We began with an 82-residue minibinder set against a response regulator, possibly just one domain of it, from an Acidobacteriota bacterium.

Target sequence: MGLRPSGCLLGRRRGSSVMERPTVLLVEDNRLLRWCVSCALNSGGCSVLAPETVEEALRLMPGQKFNVLVTDCRLTDGHDGFEILARIREQYPQISSILISAESDPQLTMRAQQAGFNVIIEKPCPVAEIVGAVHALAGVTP

Starting binder: MEREYGDVKVSLEDRRDSDGDEIIVVVVVFPDFLQELTFKREEFSPRRAFSRLLSRLSRYRGVSRRDIRDAARLLRELIEER

Modelled complex:
Amino acid sequence: MGLRPSGCLLGRRRGSSVMERPTVLLVEDNRLLRWCVSCALNSGGCSVLAPETVEEALRLMPGQKFNVLVTDCRLTDGHDGFEILARIREQYPQISSILISAESDPQLTMRAQQAGFNVIIEKPCPVAEIVGAVHALAGVTP
Amino acid sequence: MEREYGDVKVSLEDRRDSDGDEIIVVVVVFPDFLQELTFKREEFSPRRAFSRLLSRLSRYRGVSRRDIRDAARLLRELIEER
């Protein structure tokens, strides 16, 4: 007969006995895309912060921990995904990152890799591809 | 501007890209995938928009002909309202 100790410590270990949900910063200024990608990520087991503006994204970064950045290549008001990556790396130098781009531009792919994006996903795309890339980058792949 | 019908959602927006050029962005959302089309304002026309939408969607077997038809109808309505 096993005795259970008072205040069992086995349940205290966060992340070691329960898979952590990847935490995603989604920077997408189109409302439908932001909604669509957020829903897919949430349904796919991710925690998503999806600010409506680039300025809000930059404001929220200091108070949050993120595993993965997902950003559109083109953003409004003179911003782009390359700028977002550069700024987030000031706080999270090793953040994993996904660039979502308009169809087919091989020079963009090379440029994105040189800037440090880990994955480039071209539109049109299945939403499952984005979810799969997030999990792969968050280290949930064996 | 957005419209939806059934499982299809479409938006049409006038925006500016990072170089300051005026662009028009069309987003189409289906249950299982998303698409975005971007046009320079001077290149945008209903004919070109429909042609690119149909060309892109015809490559995906998970998109039904009904969904394609609904997307085209919604885009037409948005263009006419604009």

The binding effects and structures described here came from computation, not experiment.

The binder laid its sheet across the target helix carrying L32, L33, W35 and C36. Binder D32 and L34 made backbone hydrogen bonds to target V127 and C125, pinning the fourth strand to a target loop. Around the rim, binder E2, R15, E36 and R56 formed salt bridges. Each candidate changed only the binder and was compared with the current lead, initially this design.

## Candidate 1

We changed V to A at position 29, which had rested on target L32 and C36, and E to V at position 36, which had paired with target K123. At first pass, predicted binding was far weaker. No reliable pose emerged, perhaps because both nonpolar packing and a polar partner were lost.

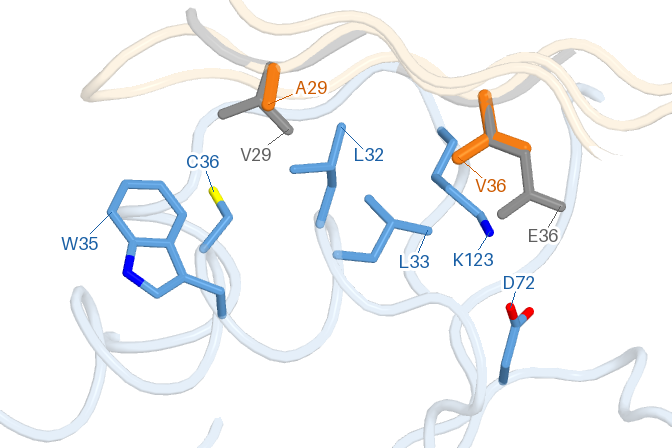
V to A at 29 and E to V at 36, overlaid on the earlier pose near target L32, C36 and K123, with old side chains gray, new ones orange and target residues blue. Dashes in these pictures mark polar contacts in a single prediction; the text follows the consensus of the predictions, so the two can differ.

## Candidate 2

Next came E to I at position 2, R to K at 15 and E to S at 36, whose old residues bridged to target R31, D29 and K123, respectively. This variant's predicted binding was on par with the current lead's. Binder I2 only grazed the target, but K15 kept its bridge and S36 hydrogen-bonded to target K123, suggesting that position 36 needed no charge.

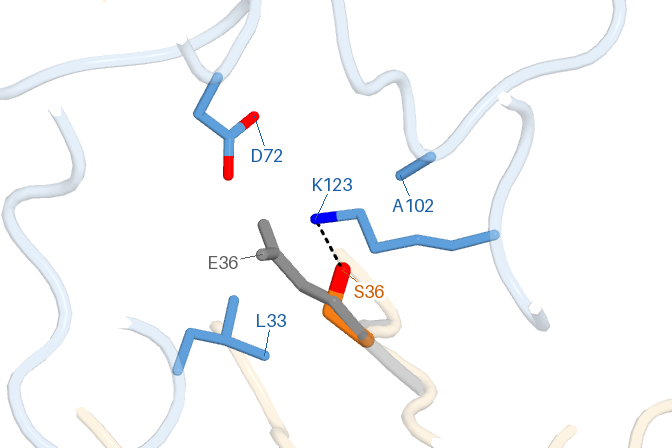
E to S at 36, beside target D72 and K123.

## Candidate 3

We tried R to L at position 15 and E to N at 36, replacing the partners of target D29 and K123, plus S to G at 18, which had no steady contact. There was reason to expect much weaker binding. The complex was unresolved; leucine's inability to pair with target D29 may have contributed.

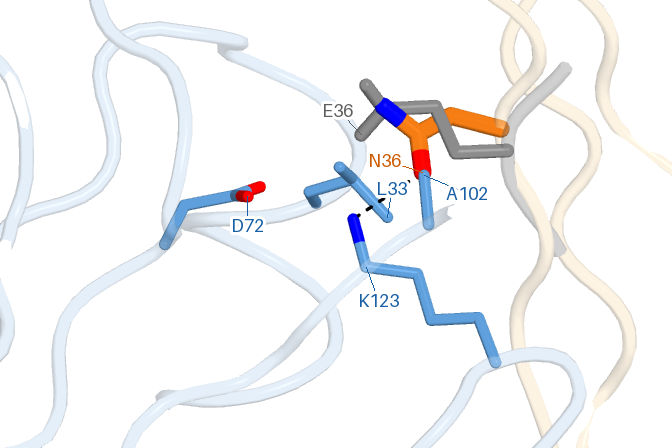
E to N at 36, near target D72 and K123.

## Candidate 4

Here V to M at position 10, which had brushed target L32, joined V to G at 29, which had covered target L32 and C36. A quick look predicted a large loss of binding, with no dependable pose. Glycine offers no side chain for packing and may have loosened the strand.

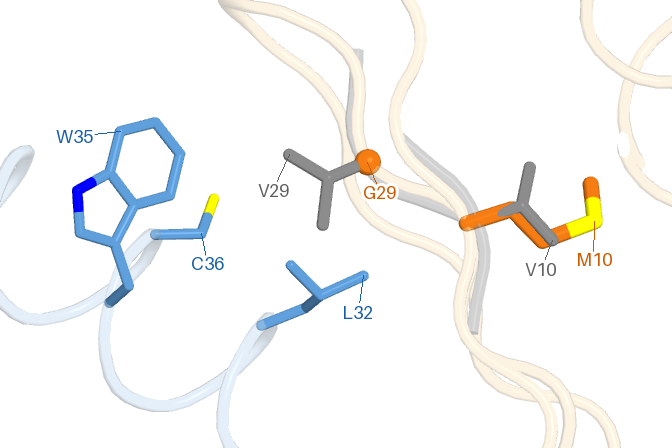
V to G at 29 and V to M at 10, overlaid on the earlier pose near target L32 and C36.

## Candidate 5

We combined V to R at position 29, L to M at 34, E to Q at 36 and R to K at 56. The first two sites had packed around target C36; the others had bridged to target K123 and E103. Computed binding fell far below the current lead's. No pose was convincing, and arginine on the nonpolar patch was one plausible cause.

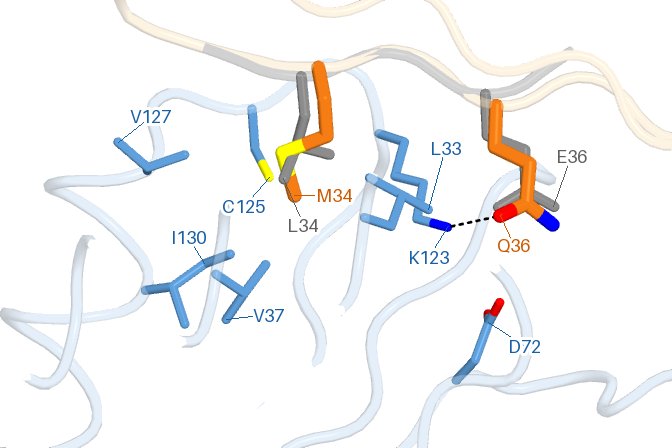
L to M at 34 and E to Q at 36, near target L33, K123 and C125.

## Candidate 6

This candidate carried E to I at position 2, K to F at 9, S to D at 11 and R to K at 15. The old residues had touched target R31 and L32, W35 and L32, N30 and L32, and D29 and T76, respectively. We had reason to expect stronger binding, and all four changes went forward.

Binder I2 packed on target R31 and L32, while the other sites kept their partners. An aromatic F9 plausibly suited target L32 and W35 better than lysine, though no change was isolated.

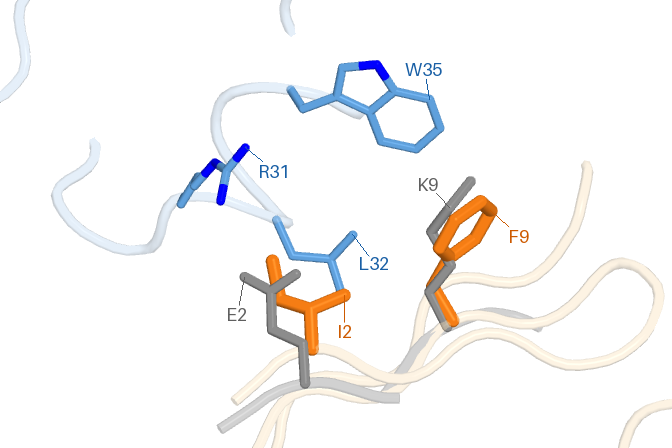
K to F at 9 and E to I at 2, against target R31, L32 and W35.

## Candidate 7

We changed I to F at position 23, which lacked steady contacts, and F to Q at 33, which had lain along target P124, C125 and P126. On a first reading, predicted binding weakened. Binder Q33 retained only target C125, although binder Y60 gained target P126. Either the reduced packing or extra bulk at 23 could have mattered.

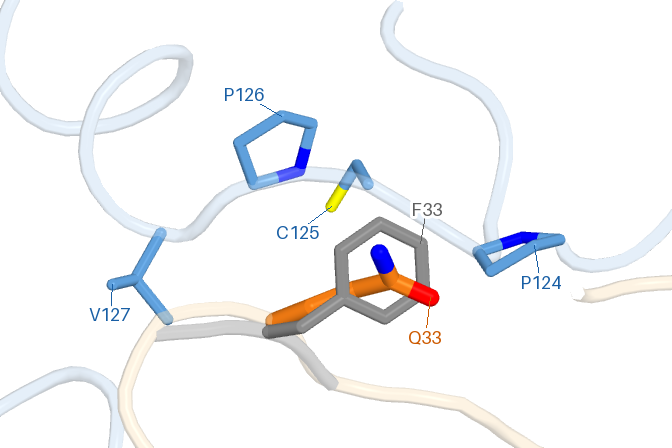
F to Q at 33, along target P124, C125 and P126.

## Candidate 8

Then came V to Y at position 27, which had packed on target N30, L32 and L33, and L to K at 34, nestled among target L33, K123, C125 and V127. This variant's modelled binding was far weaker than the current lead's. It found no credible pose, possibly from crowding at 27 or burying charge at 34.

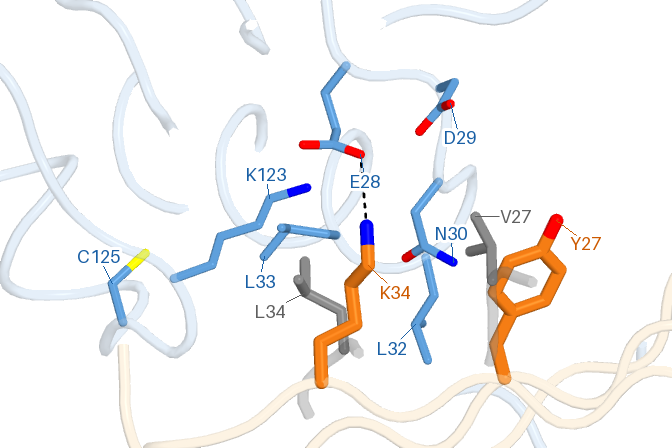
L to K at 34 and V to Y at 27, near target N30, L33 and C125.

## Candidate 9

We made F to L at position 33 and R to E at 56, both neighbors of target P124, with E to Q at 36, the partner of target K123. Binding was expected to be about unchanged. Binder L33 kept the loop packing and Q36 hydrogen-bonded to target K123, apparently adequate substitutes, while E56 scarcely reached the target.

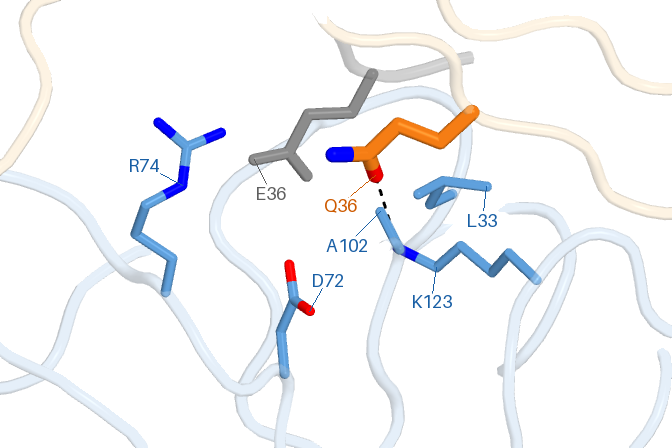
E to Q at 36, near target A102 and K123.

## Candidate 10

We paired L to I at position 34, between target L33 and V127, with E to T at 36, which had bridged to target K123. At a glance, the prediction was binding-neutral. Binder I34 lost target V127 but kept its backbone bond to target C125, and T36 hydrogen-bonded to target K123, so the essentials seemed preserved.

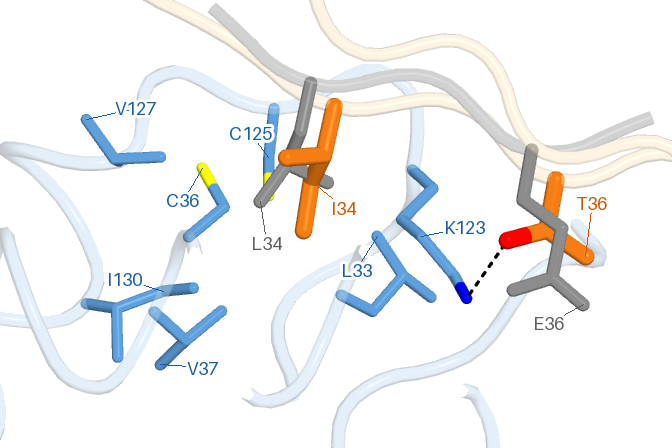
L to I at 34 and E to T at 36, near target L33, K123 and C125.

## Candidate 11

Here Q to V at position 35 and R to F at 56, both on target P124, accompanied E to R at 36, which had paired with target K123. Predicted binding was far below the current lead's. Binder V35 and F56 still touched target P124, and R36 bridged to target E28, D29 and D72. But R36 also neighbored the positive target K123, and binder K15 lost its bridge to target D29, which may have outweighed those gains.

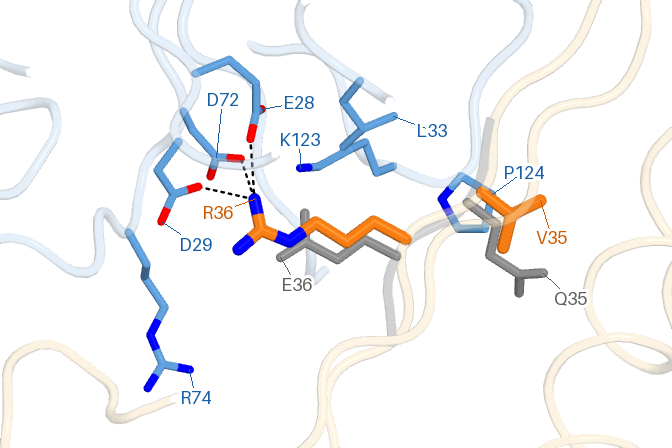
E to R at 36 and Q to V at 35, near target D29, D72, K123 and P124.

## Candidate 12

We tried V to I at position 27, V to Y at 29, L to V at 34 and Y to W at 60. The first three had covered the target's L32, L33 and C36 patch; the last had hydrogen-bonded to the backbone of target P124. There were grounds to expect much weaker binding. No trustworthy pose appeared, perhaps because so much close packing was resized at once.

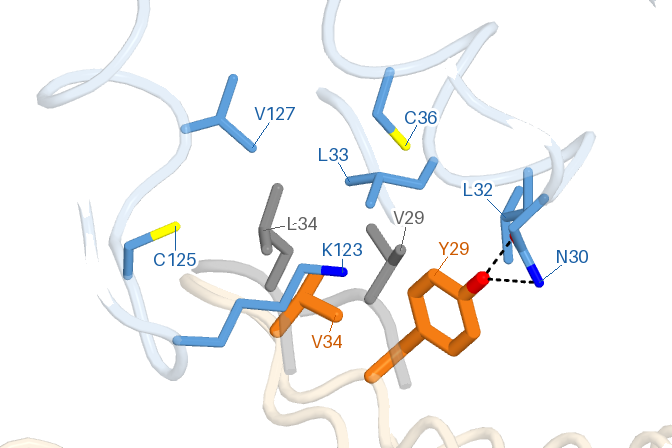
L to V at 34 and V to Y at 29, near target L32, L33 and C36.

## Candidate 13

This candidate had F to R at position 9, K to W at 15, D to N at 17 and T to V at 38. The first had covered target L32 and W35, the second had bridged to target D29, and the last two had respectively grazed and hydrogen-bonded to target R74. A quick assessment predicted weaker binding.

Binder R9 left target W35 for G2 and L3, W15 merely packed on target D29, and V38 lost contact. Any of those losses could have contributed.

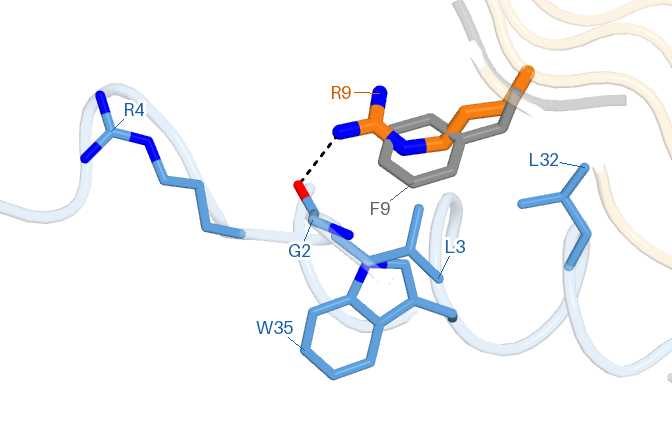
F to R at 9, near target G2, L3, L32 and W35.

## Candidate 14

We changed I to L at position 23, without steady contacts, L to R at 34, against target L33 and V127, and R to Y at 56, on target P124. This variant's computed binding was far weaker than the current lead's, and its pose was uncertain. As with lysine earlier, charge at 34 probably suited these nonpolar neighbors poorly.

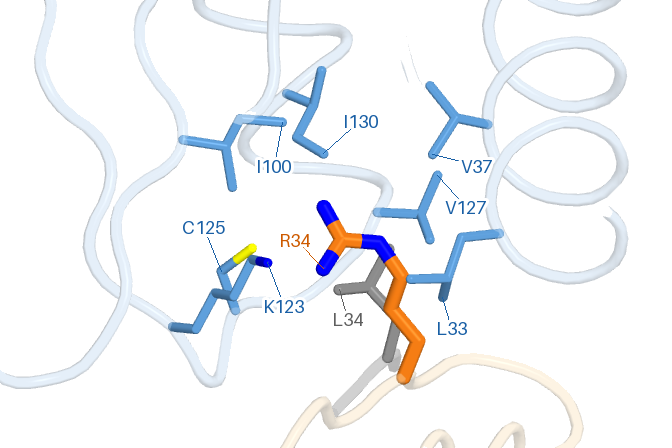
L to R at 34, among target L33, C125 and V127.

## Candidate 15

Next were F to S at position 33, which had covered target P124 through P126, E to S at 36, which had bridged to target K123, and S to T at 45, without steady contacts. There was reason to expect stronger binding, and we kept all three.

Binder S33 only skimmed the loop, while binder Y60 traded its hydrogen bond for packing on target C125 and P126. Binder S36 hydrogen-bonded to target K123 and removed a negative charge near target D72. That may have helped, but the same change appeared in neutral candidate 2, so credit remained unclear.

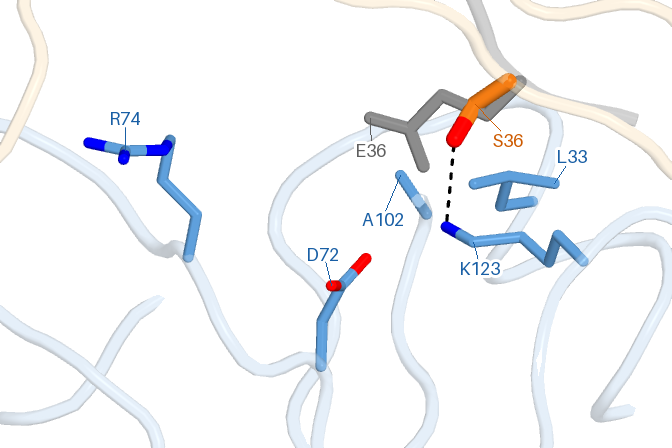
E to S at 36, near target D72, A102 and K123.

## Candidate 16

We combined D to Y at position 11, which had hydrogen-bonded to target N30, with Q to W at 35, which had rested on target P124. The first-pass prediction was a large drop in binding. No clear pose formed; either ring might have been too bulky.

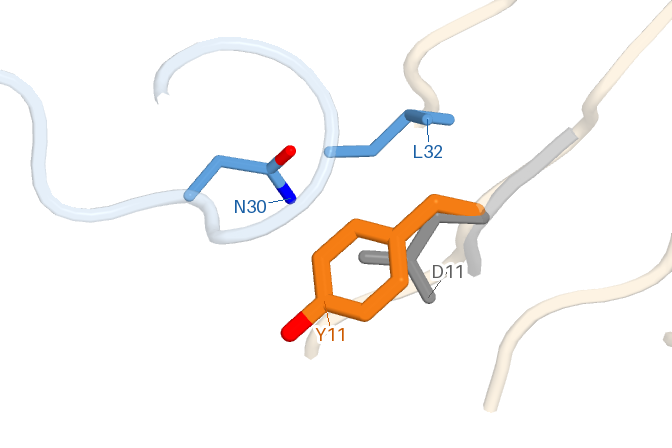
D to Y at 11, overlaid on the earlier pose near target N30 and L32.

## Candidate 17

We tried D to F at position 11, K to A at 15 and S to Q at 18, formerly touching target N30, D29 and G78, respectively. Modelled binding was far poorer than the current lead's, without a reliable pose. Phenylalanine and alanine could supply neither the hydrogen bond nor the salt bridge, a likely cost.

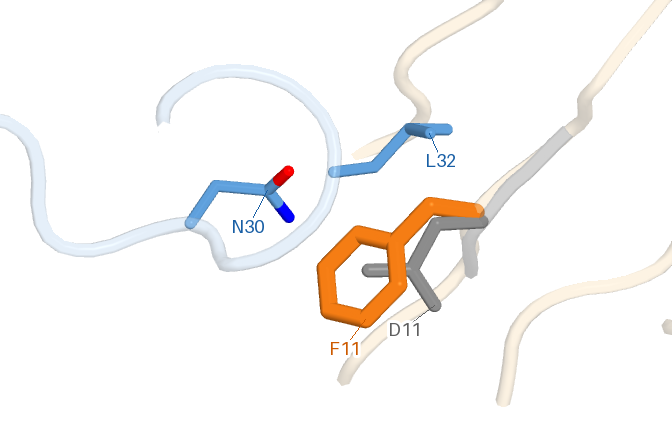
D to F at 11, overlaid on the earlier pose beside target N30 and L32.

## Candidate 18

Here we changed Q to T at position 35, on target P124, and S to A at 55, which had no steady contact. We could expect stronger binding, and both were carried forward. Binder T35 stayed on target P124, and binder R56 also packed there. The contacts explained little, though threonine favors strands and alanine helices, so the fold may have steadied.

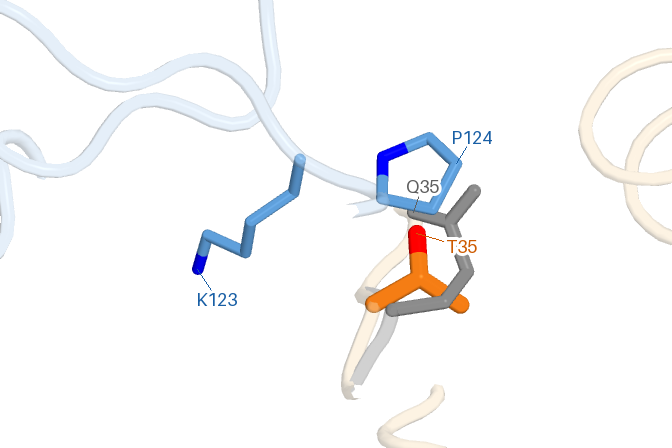
Q to T at 35, beside target K123 and P124.

## Candidate 19

We made I to T at position 2, which had packed on target R31 and L32, and V to M at 29, on target L32 and C36. On a quick pass, predicted binding declined. Binder T2 traded packing for a hydrogen bond to target R31. Binder M29 reached target W35 while binder F9 lost it, suggesting that methionine displaced a useful contact.

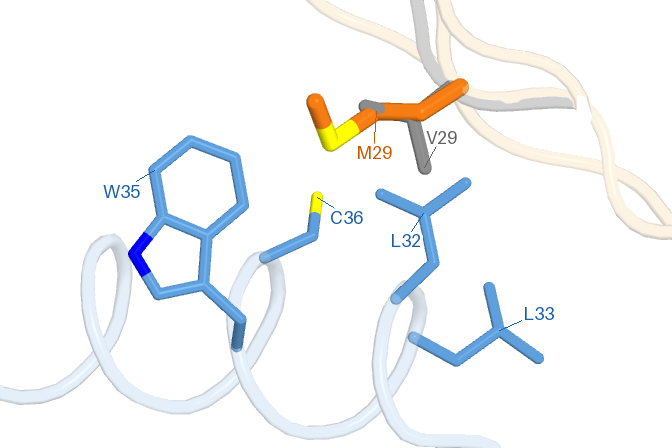
V to M at 29, against target L32, W35 and C36.

## What the predictions favored

Candidate 18 was best overall, with a confidently modelled interface and far stronger predicted binding than the starting design.

Final binder: MIREYGDVFVDLEDKRDSDGDEIIVVVVVFPDSLTSLTFKREEFTPRRAFSRLLARLSRYRGVSRRDIRDAARLLRELIEER

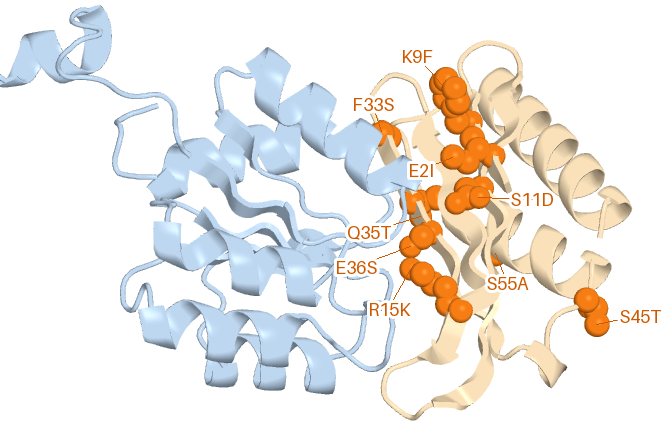
The final complex, with the target pale blue, the binder pale orange and side chains that differ from the start as orange spheres.

The predictions favored nonpolar cover for the target's L32, L33, W35 and C36 patch, from binder I2, F9, V27, V29 and leucine or isoleucine at 34. Binder positions 32 and 34 held the target loop through backbone hydrogen bonds. Binder T35, R56 and Y60 packed around target P124, and position 33 could be small.

At the rim, they favored a small polar residue at binder position 11 for target N30, a positive one at 15 for target D29, and a neutral hydrogen-bonding residue such as serine at 36 for target K123.

They disfavored candidates that replaced either binder valine at 27 or 29, or carried a positive charge at 34, an aromatic ring at 11, an uncharged residue at 15 or arginine at 36. Because changes always came in groups, these preferences remained inferences.